Substitutions in an antibody Fv modelled against a Virgibacillus PrcB family protein

The target was a protease complex subunit PrcB family protein from Virgibacillus, possibly a single domain of it. Its site comprised several strands and adjoining loops, with charged and hydrophobic side chains. All structures and effects on binding were estimates from structure prediction, not measurements.

Target sequence: MSDKLAFQKTKVDAAPDNVQEWIRQNRSKQQNKVFRENGKTYVVILLGQKTTGGYNVEMEQIRRAKTENGNSINLVSYSVTEPEQGSINIQVLTYPMAIAVLDGEVKGEFQFKRKKNGEK

Starting Fv: VH: QVQLVESGPALVKPTQTLTLTCSFSGFSLSTVGTAVSWIRQPPGKALEWLALIDWEDDKYYSSSLKTRLTISKDTSKSQVVLTMTNMDPVDTATYYCARVSSTTTQSNYYFDLWGRGTLVTVSS VL: QPVLTQPPSASGTPGQRVTISCSGSSSNIGSSDVSWYQQVPGTAPKLLIYGNSSRPSGVPDRFSGSKSATSASLAISGLQSEDEADYYCAAWDYGLDFGFVFGGGTKLTVL

Backbone model:
């Protein structure tokens, strides 16, 4: 059975300097990355550049599961709120993202799954 | 040897329910990042994605067909089953099952191996 | 409508370079890798390109792929008669119910 890992949300300015620098250089592109720094693990989801507001990224769950070969893997589930279709959208560049902090340098590969809103 | 084989071929009447079984070997749906998908192709027309079931038993369906489709798996039998209700002559097509692989996430999904396909004919 | 747009046809002569475009949106190509499939008439599709530009074992290096923003391109250099086939792009789409979307296919003729 997989175990849920505790995590806290954090903002870019509270992350370590190397995480902040990586985000600044990469936030225009959709991508995810994990950093292990100073006894903590930072999980970063970048949606890339958007031309409107109304996007929000929420990390829903991080859980540990065993693979078929007995190796452990960390599964990150997240959701994205998008602007409502048909609404008037203000044209402004945005860089939606989410950062989670976990205690300890969590070992193993991280995989990401985007869930529909309201899915487990 | 890795392969997937669709059941059939099939001849169904309008309004009947189609059931297709994909039997596969050489891999397991318990492997992280693995999925099995169904795709169809009407004669002379484009490929149309139908459904996917992944290693976590999460299921995804074509938006236009989701009310008619059900996908399920039996990992111990290495089978994936597609059910499609209320068949109509426009559903006549070759139906394929395919293995889906990924590296880290759904955004990396691709069909790395295809079955030979099975013809489903819906006649009036 | 097909979510990904491809030209319905393309042609070239042996040895020529041909490109096939694939246009999508932020919810598919803008958020996901593109893969390309070759289908010789009467056969099942075969993977040509995954991860936007990676070739599986057995696919010649004259096939190449690229992606920019919400569009992708398949290039075939040194065109050969056996390249005559239908070509499809595909990507995962987060826009509706989540799932794959395909292009409408491009019929390539070798003249």
């Amino acid at each position: 059975m997989s175990d849920k890992l505790a995590f806290q949300k954090t903002k870019v300015d509270a992350a370590p300097d190397n995480v902040q620098e990586w985000i600044r250089q990469n936030r225009s592109k959709q991508q995810n990355k994990v950093f292990r720094e100073n006894g903590k693990t930072y999980v970063v989801i970048l949606l890339g550049q958007k031309t409107t507001g109304g996007y929000n990224v929420e990390m829903e769950q991080i859980r540990r599961a065993k693979t078929e070969n007995g190796n452990s893997i960390n599964l990150v589930s997240y959701s994205v709120t998008e602007p409502e279709q048909g609404s008037i959208n203000i044209q402004v560049l945005t860089y939606p993202m989410a950062i989670a902090v976990l205690d300890g340098e969590v070992k193993g590969e991280f995989q990401f799954k985007r869930k529909k809103n309201g899915e487990k | 040897q890795v392969q997937l084989v669709e059941s059939g071929p099939a001849l169904v009447k309008p309004t009947q329910t189609l059931t297709l079984t994909c039997s596969f070997s050489g891999f397991s749906l318990s492997t992280v990042g693995t999925a099995v998908s169904w795709i169809r192709q009407p004669p002379g027309k484009a490929l149309e994605w139908l459904a996917l079931i992944d290693w976590e038993d999460d299921k995804y369906y074509s938006s236009s067909l989701k009310t008619r489709l059900t996908i399920s798996k039996d990992t111990s039998k290495s089978q994936v089953v597609l059910t499609m209700t209320n068949m109509d002559p426009v559903d006549t097509a070759t139906y394929y099952c395919a293995r889906v692989s990924s590296t880290t996430t759904q955004s990396n999904y691709y069909f790395d191996l295809w079955g030979r396909g099975t013809l489903v004919t819906v006649s009036s | 409508q097909p979510v990904l747009t491809q030209p319905p046809s393309a042609s070239g002569t042996p040895g020529q370079r041909v490109t096939i475009s694939c246009s999508g949106s932020s919810s598919n190509i803008g958020s996901s890798d593109v893969s390309w499939y070759q289908q010789v008439p009467g056969t099942a599709p075969k993977l040509l390109i995954y991860g936007n530009s990676s070739r599986p074992s057995g696919v010649p290096d004259r096939f190449s792929g690229s992606k920019s923003a919400t569009s992708a391109s398949l290039a075939i250099s040194g065109l050969q008669s056996e390249d005559e086939a239908d070509y499809y792009c595909a990507a995962w789409d987060y826009g509706l119910d989540f799932g794959f979307v395909f292009g409408g296919g491009t019929k390539l003729t070798v003249l």

Numbering is sequential along each chain rather than by an antibody scheme. Binder residues are labelled heavy or light; unlabelled residues are the target's. The starting design was the first incumbent, and a variant's substitutions were carried forward only if predicted to improve on the incumbent.

1. Heavy Ser30→Asp + light Tyr94→Met left predicted binding about the same. In CDR-L3, methionine lay against Arg114 as tyrosine had, while the CDR-H1 position traded a marginal contact with Glu68 for one with Lys66. The pose shifted, with heavy Glu56 gaining a salt bridge to Lys115 and CDR-H3 losing hydrogen bonds to Gln111 and Phe112.

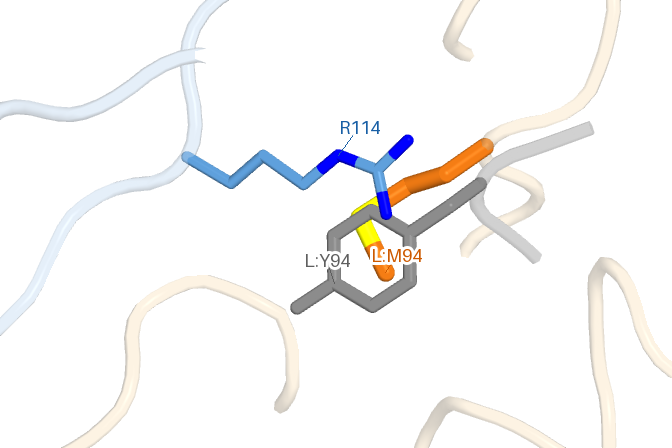
Light Tyr94→Met beside Arg114, with the old side chain gray, the new one orange and target residues blue. Each close-up shows one of several predicted models, with close polar atoms joined by dashes; some don't hold up in repeat predictions, and the text doesn't count them.

2. The variant carrying heavy Ala35→Gly + heavy Trp55→Phe outperformed the incumbent in predicted binding and replaced it. The smaller CDR-H2 ring kept the hydrophobic contact with Leu75 and added Lys113; the pose shifted, and heavy Glu56 reached Lys115. Phenylalanine may have fitted better, but heavy Gly35, although it made no steady contact, could have altered the loops.

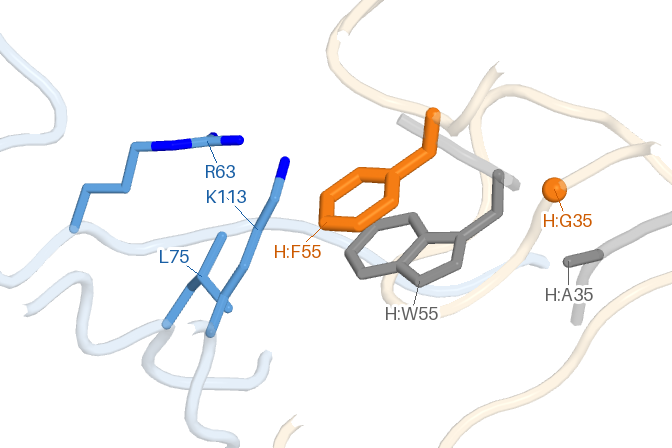
Heavy Trp55→Phe and heavy Ala35→Gly, with Arg63, Leu75 and Lys113.

3. With heavy Phe27→Glu + heavy Tyr60→Ile, predicted affinity fell. Isoleucine lost the tyrosine's packing against Lys116, and glutamate lost a slight CDR-H1 contact with Glu68, perhaps through charge repulsion. Heavy Phe55 also left Leu75, and heavy Glu56 left Lys115. Neither substitution could be blamed individually.

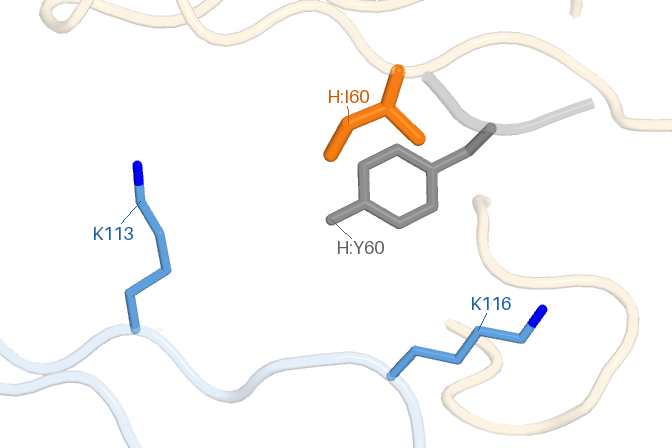
Heavy Tyr60→Ile, with Lys113 and Lys116.

4. Light Phe98→Leu would be expected to compromise binding. The CDR-L3 phenylalanine had rested against Arg114, Lys115 and Lys116, whereas leucine missed Lys115. A flat ring may suit these long basic side chains better than a branched aliphatic group.

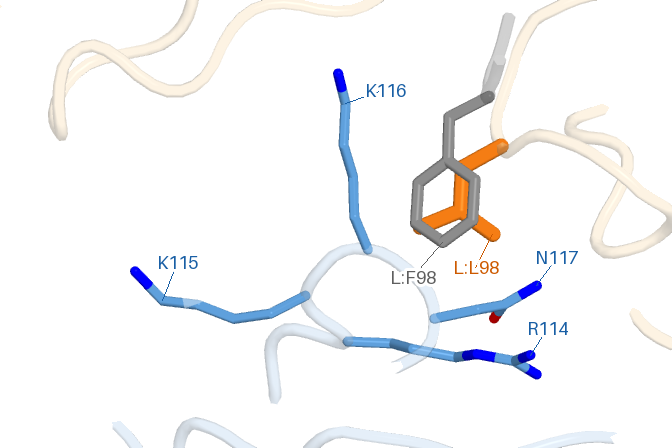
Light Phe98→Leu, with Arg114, Lys115, Lys116 and Asn117.

5. Once heavy Thr31→Ala + heavy Asp112→Gly were introduced, the modelled Fv bound more tightly and became the incumbent. Alanine contacted Thr67 as well as Glu68, heavy Val32 gained packing and a backbone hydrogen bond with Lys66, and heavy Thr34 met Glu68. The smaller side chain plausibly let CDR-H1 settle closer, though an indirect effect of heavy Gly112, which had no steady contact, remained possible.

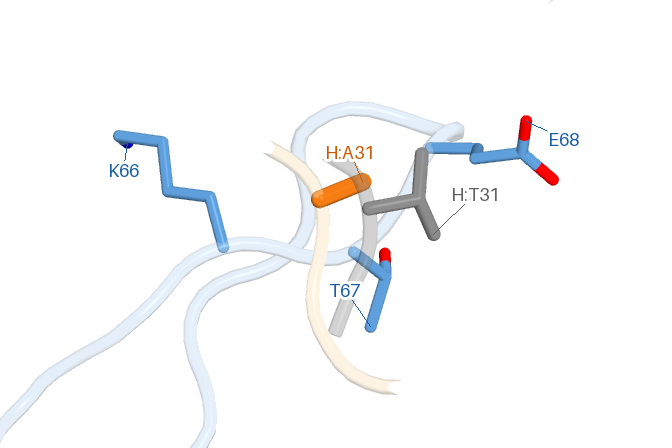
Heavy Thr31→Ala, with Lys66, Thr67 and Glu68.

6. For heavy Thr104→Val + light Tyr94→Asp, the predicted result was weaker binding. Aspartate formed a salt bridge with Arg114, but valine only grazed Gln111 and Phe112, and light Ser31 lost its hydrogen bond to Gln30. Since methionine had been tolerated at light 94, a larger, uncharged side chain may be preferable there, although the valine could also have been responsible.

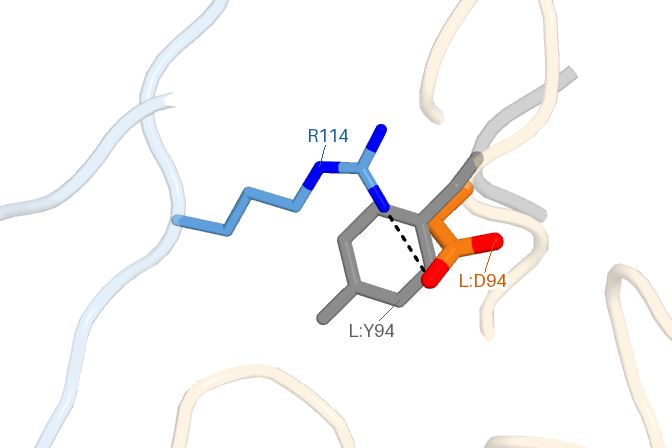
Light Tyr94→Asp beside Arg114.

7. The Fv bearing heavy Phe55→Trp + light Phe98→Leu underperformed the incumbent in the prediction. Tryptophan retained Lys113 but not Leu75, leucine again missed Lys115, and the hydrogen bond from light Ser31 to Gln30 disappeared. Leucine alone had already been unfavorable, so the tryptophan's cost was uncertain.

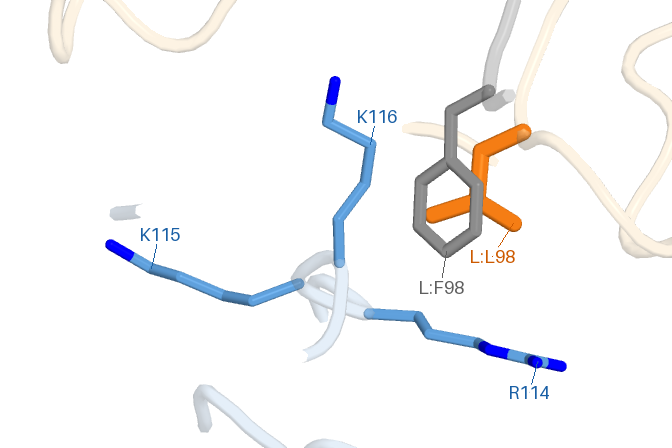
Light Phe98→Leu, with Arg114, Lys115 and Lys116.

8. Through light Ser31→Asp the Fv gained a charge, and its predicted affinity held steady. Packing against Gln30 replaced this CDR-L1 residue's backbone hydrogen bond, while heavy Thr104 gained a backbone bond with Phe112. The carboxylate formed no salt bridge, which may explain the lack of benefit.

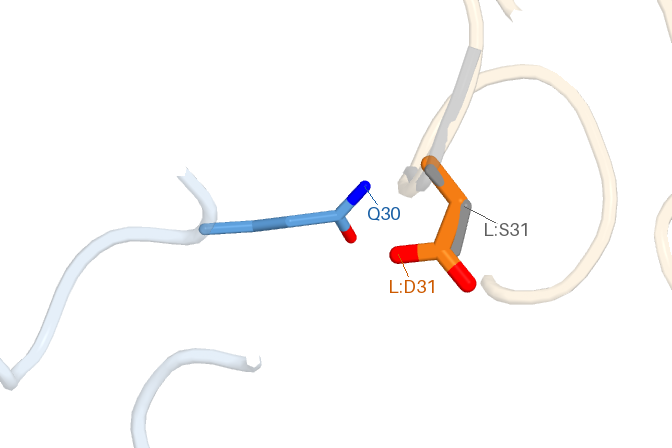
Light Ser31→Asp beside Gln30.

9. Heavy Ser107→Leu was predicted to improve binding, and this variant became the incumbent. Serine had made no steady contact; leucine lay against Gln111 and Lys113 and hydrogen-bonded, backbone to backbone, with Phe112. Heavy Thr105 also bonded to that backbone, and heavy Gln106 switched from Arg114 to Tyr78. The larger side chain apparently anchored CDR-H3 along the target strand.

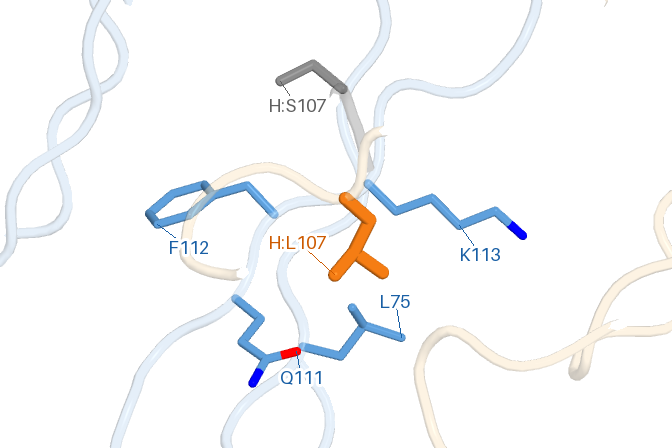
Heavy Ser107→Leu, with the old binder laid onto the new pose, beside Leu75, Gln111, Phe112 and Lys113.

10. After heavy Phe27→Tyr was introduced, the modelled Fv bound much as before. Tyrosine made fuller contact with Glu68 than phenylalanine had, but its hydroxyl added no hydrogen bond to the target, suggesting a peripheral position.

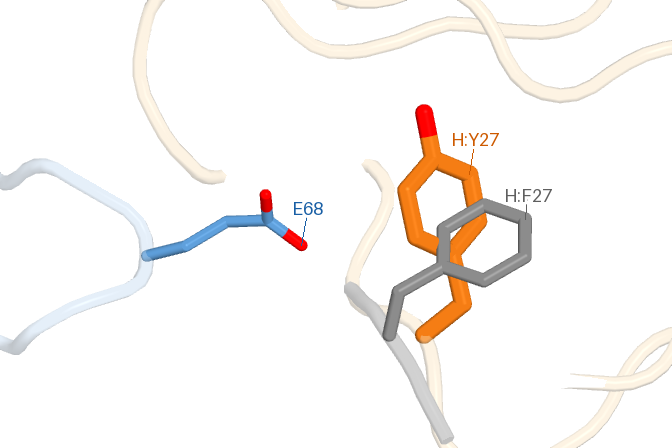
Heavy Phe27→Tyr beside Glu68.

11. Heavy Asp58→Ala + heavy Arg99→Gln made little difference to computed binding. Alanine gave up salt bridges to Lys113 and Lys115, and glutamine gave up the CDR-H3 bridge to Glu68. Relief of repulsion between heavy Asp58 and Glu119, and a new backbone hydrogen bond from heavy Ser28 to Glu68, may have compensated.

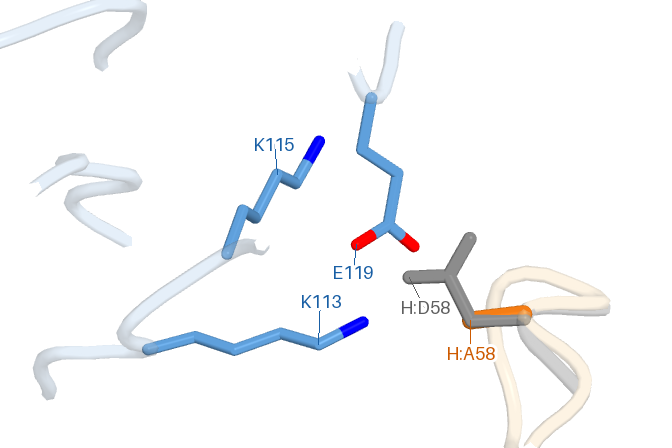
Heavy Asp58→Ala, with Lys113, Lys115 and Glu119.

12. The variant with heavy Asp58→Trp matched the incumbent in predicted binding. The ring exchanged the aspartate's salt bridges for packing against Lys115, Lys116, Glu119 and Lys120, and neighboring CDR-H2 residues gained backbone hydrogen bonds. Broader contact with this probably flexible tail brought no net gain.

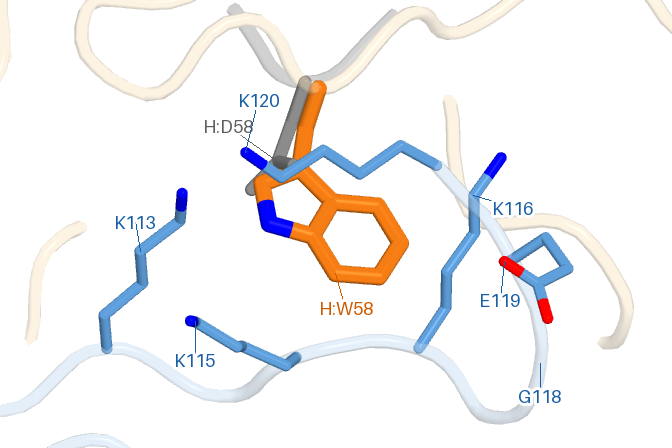
Heavy Asp58→Trp, with Lys113, Lys115, Lys116, Glu119 and Lys120.

13. With heavy Phe27→Lys + light Ser31→Thr, computed affinity stayed level. Lysine only brushed Glu68 and formed no salt bridge, while threonine kept the backbone hydrogen bond to Gln30 and also bonded through its side chain. Heavy Gln106 took over packing against Phe112 from heavy Thr105. Both substituted positions appeared permissive.

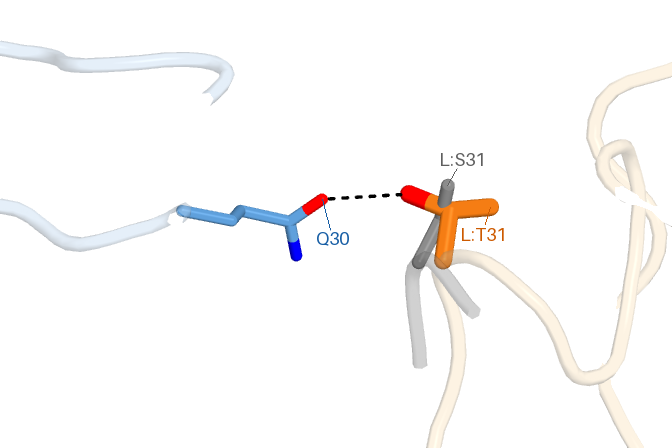
Light Ser31→Thr beside Gln30.

14. Light Phe98→His would be expected to leave binding unaffected. Histidine packed only against Lys116, and heavy Gln106 again replaced heavy Thr105 against Phe112. Histidine kept less contact than leucine yet was tolerated, so contacts did not explain the difference; a planar ring may be what mattered.

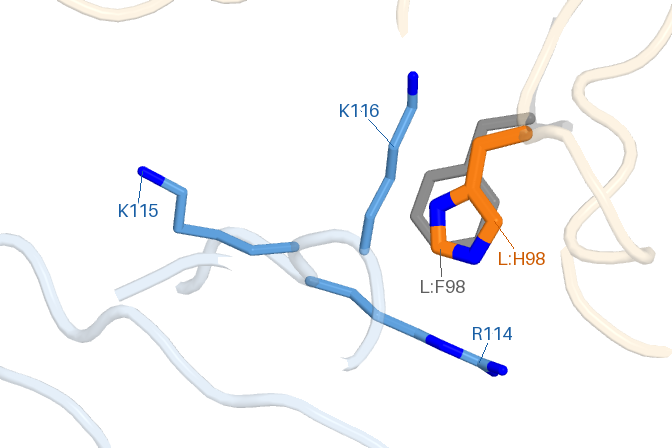
Light Phe98→His, with Arg114, Lys115 and Lys116.

15. Once heavy Glu56→Asp + heavy Leu107→Ser were made, the Fv was predicted to bind more loosely. Aspartate preserved the salt bridges to Arg63, Lys113 and Lys115. Serine lost the leucine's contacts, and the bonds from heavy Thr105 to Phe112 and heavy Gln106 to Tyr78 went too. This mirrored variant 9 and pointed to the serine, though the aspartate was not tested alone.

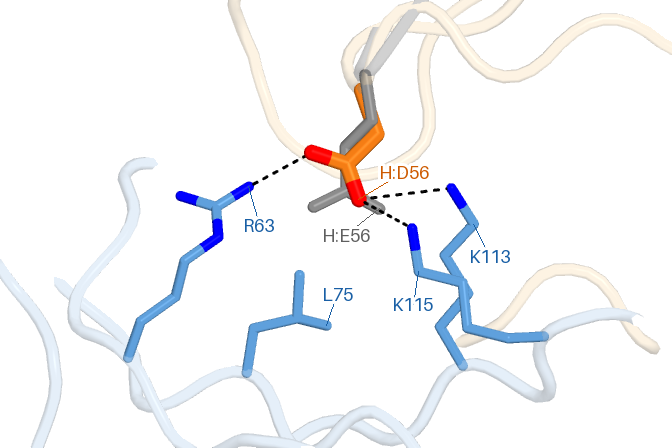
Heavy Glu56→Asp, with Arg63, Leu75, Lys113 and Lys115.

16. For heavy Val32→Trp + heavy Arg99→Asn, binding was predicted to be far weaker. Tryptophan kept Ile73 and reached Leu75 and Gln111, but lost Ala65 and Lys66, including the backbone hydrogen bond; neighboring contacts with Thr67, Glu68 and Lys113 also disappeared. Asparagine lost the Glu68 salt bridge, but that loss had been tolerated in variant 11, so the bulky ring displacing CDR-H1 seemed the likelier cause.

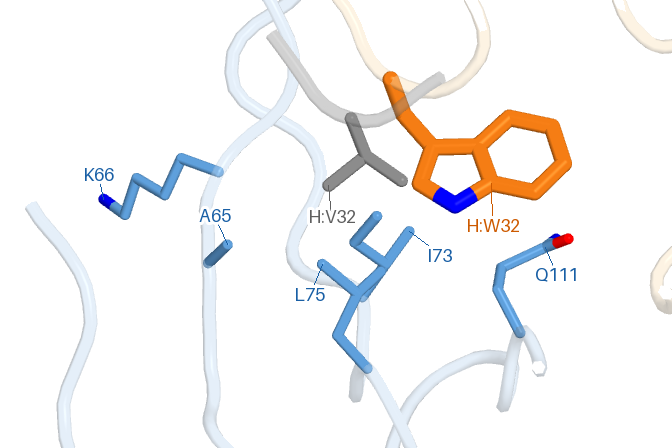
Heavy Val32→Trp, with Ala65, Lys66, Ile73, Leu75 and Gln111.

17. The variant carrying heavy Ser28→His + heavy Leu107→Tyr was about equal to the incumbent in predicted binding. Tyrosine kept the leucine's contacts, reached Leu75 and hydrogen-bonded to Gln111, while the histidine's backbone bonded to Glu68. These gains may have been offset as heavy Ala31 left Thr67, heavy Thr34 left Glu68 and heavy Thr105 lost its backbone bond with Phe112.

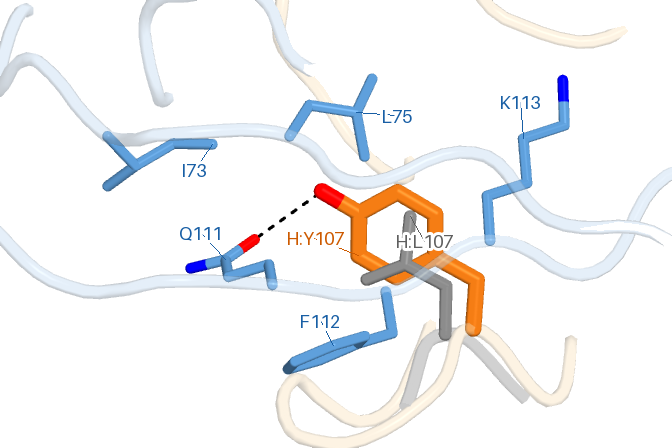
Heavy Leu107→Tyr, with Ile73, Leu75, Gln111, Phe112 and Lys113.

The best design was variant 9, which carried heavy Thr31→Ala + Ala35→Gly + Trp55→Phe + Ser107→Leu + Asp112→Gly and the original light chain. It was predicted to bind far better than the starting design, with a confidently modelled interface.

Final Fv: VH: QVQLVESGPALVKPTQTLTLTCSFSGFSLSAVGTGVSWIRQPPGKALEWLALIDFEDDKYYSSSLKTRLTISKDTSKSQVVLTMTNMDPVDTATYYCARVSSTTTQLNYYFGLWGRGTLVTVSS VL: QPVLTQPPSASGTPGQRVTISCSGSSSNIGSSDVSWYQQVPGTAPKLLIYGNSSRPSGVPDRFSGSKSATSASLAISGLQSEDEADYYCAAWDYGLDFGFVFGGGTKLTVL

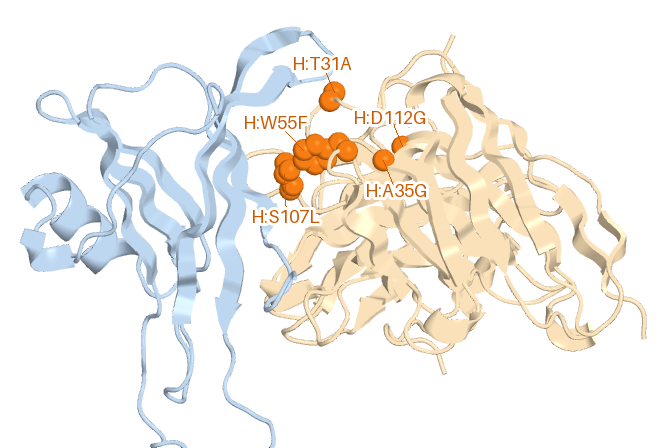
The final complex, with the target pale blue, the binder pale orange and side chains that differ from the start as orange spheres.

Overall, the predictions favored close backbone pairing supported by well-fitted side chains. The clearest preference was for a substantial hydrophobic residue at heavy 107, leucine or possibly tyrosine, over Gln111 and Lys113, with CDR-H3 bonded to the Phe112 backbone. Less certainly, because the substitutions were paired, they favored compact residues at heavy 31 and 32 along Ala65 to Glu68, phenylalanine at heavy 55 against Leu75, and tyrosine at heavy 60 against Lys116. Light 98 appeared to need an aromatic ring. Acidic heavy Asp54 and Glu56 complemented the basic patch of Arg63, Lys113 and Lys115, although their charges were never removed.

Heavy 58 and light 31 tolerated varied side chains, and extra peripheral contacts or salt bridges did not reliably help. The predictions argued against leucine at light 98 and serine at heavy 107 and, from paired substitutions only, against bulk at heavy 32 and acidic residues at heavy 27 or light 94.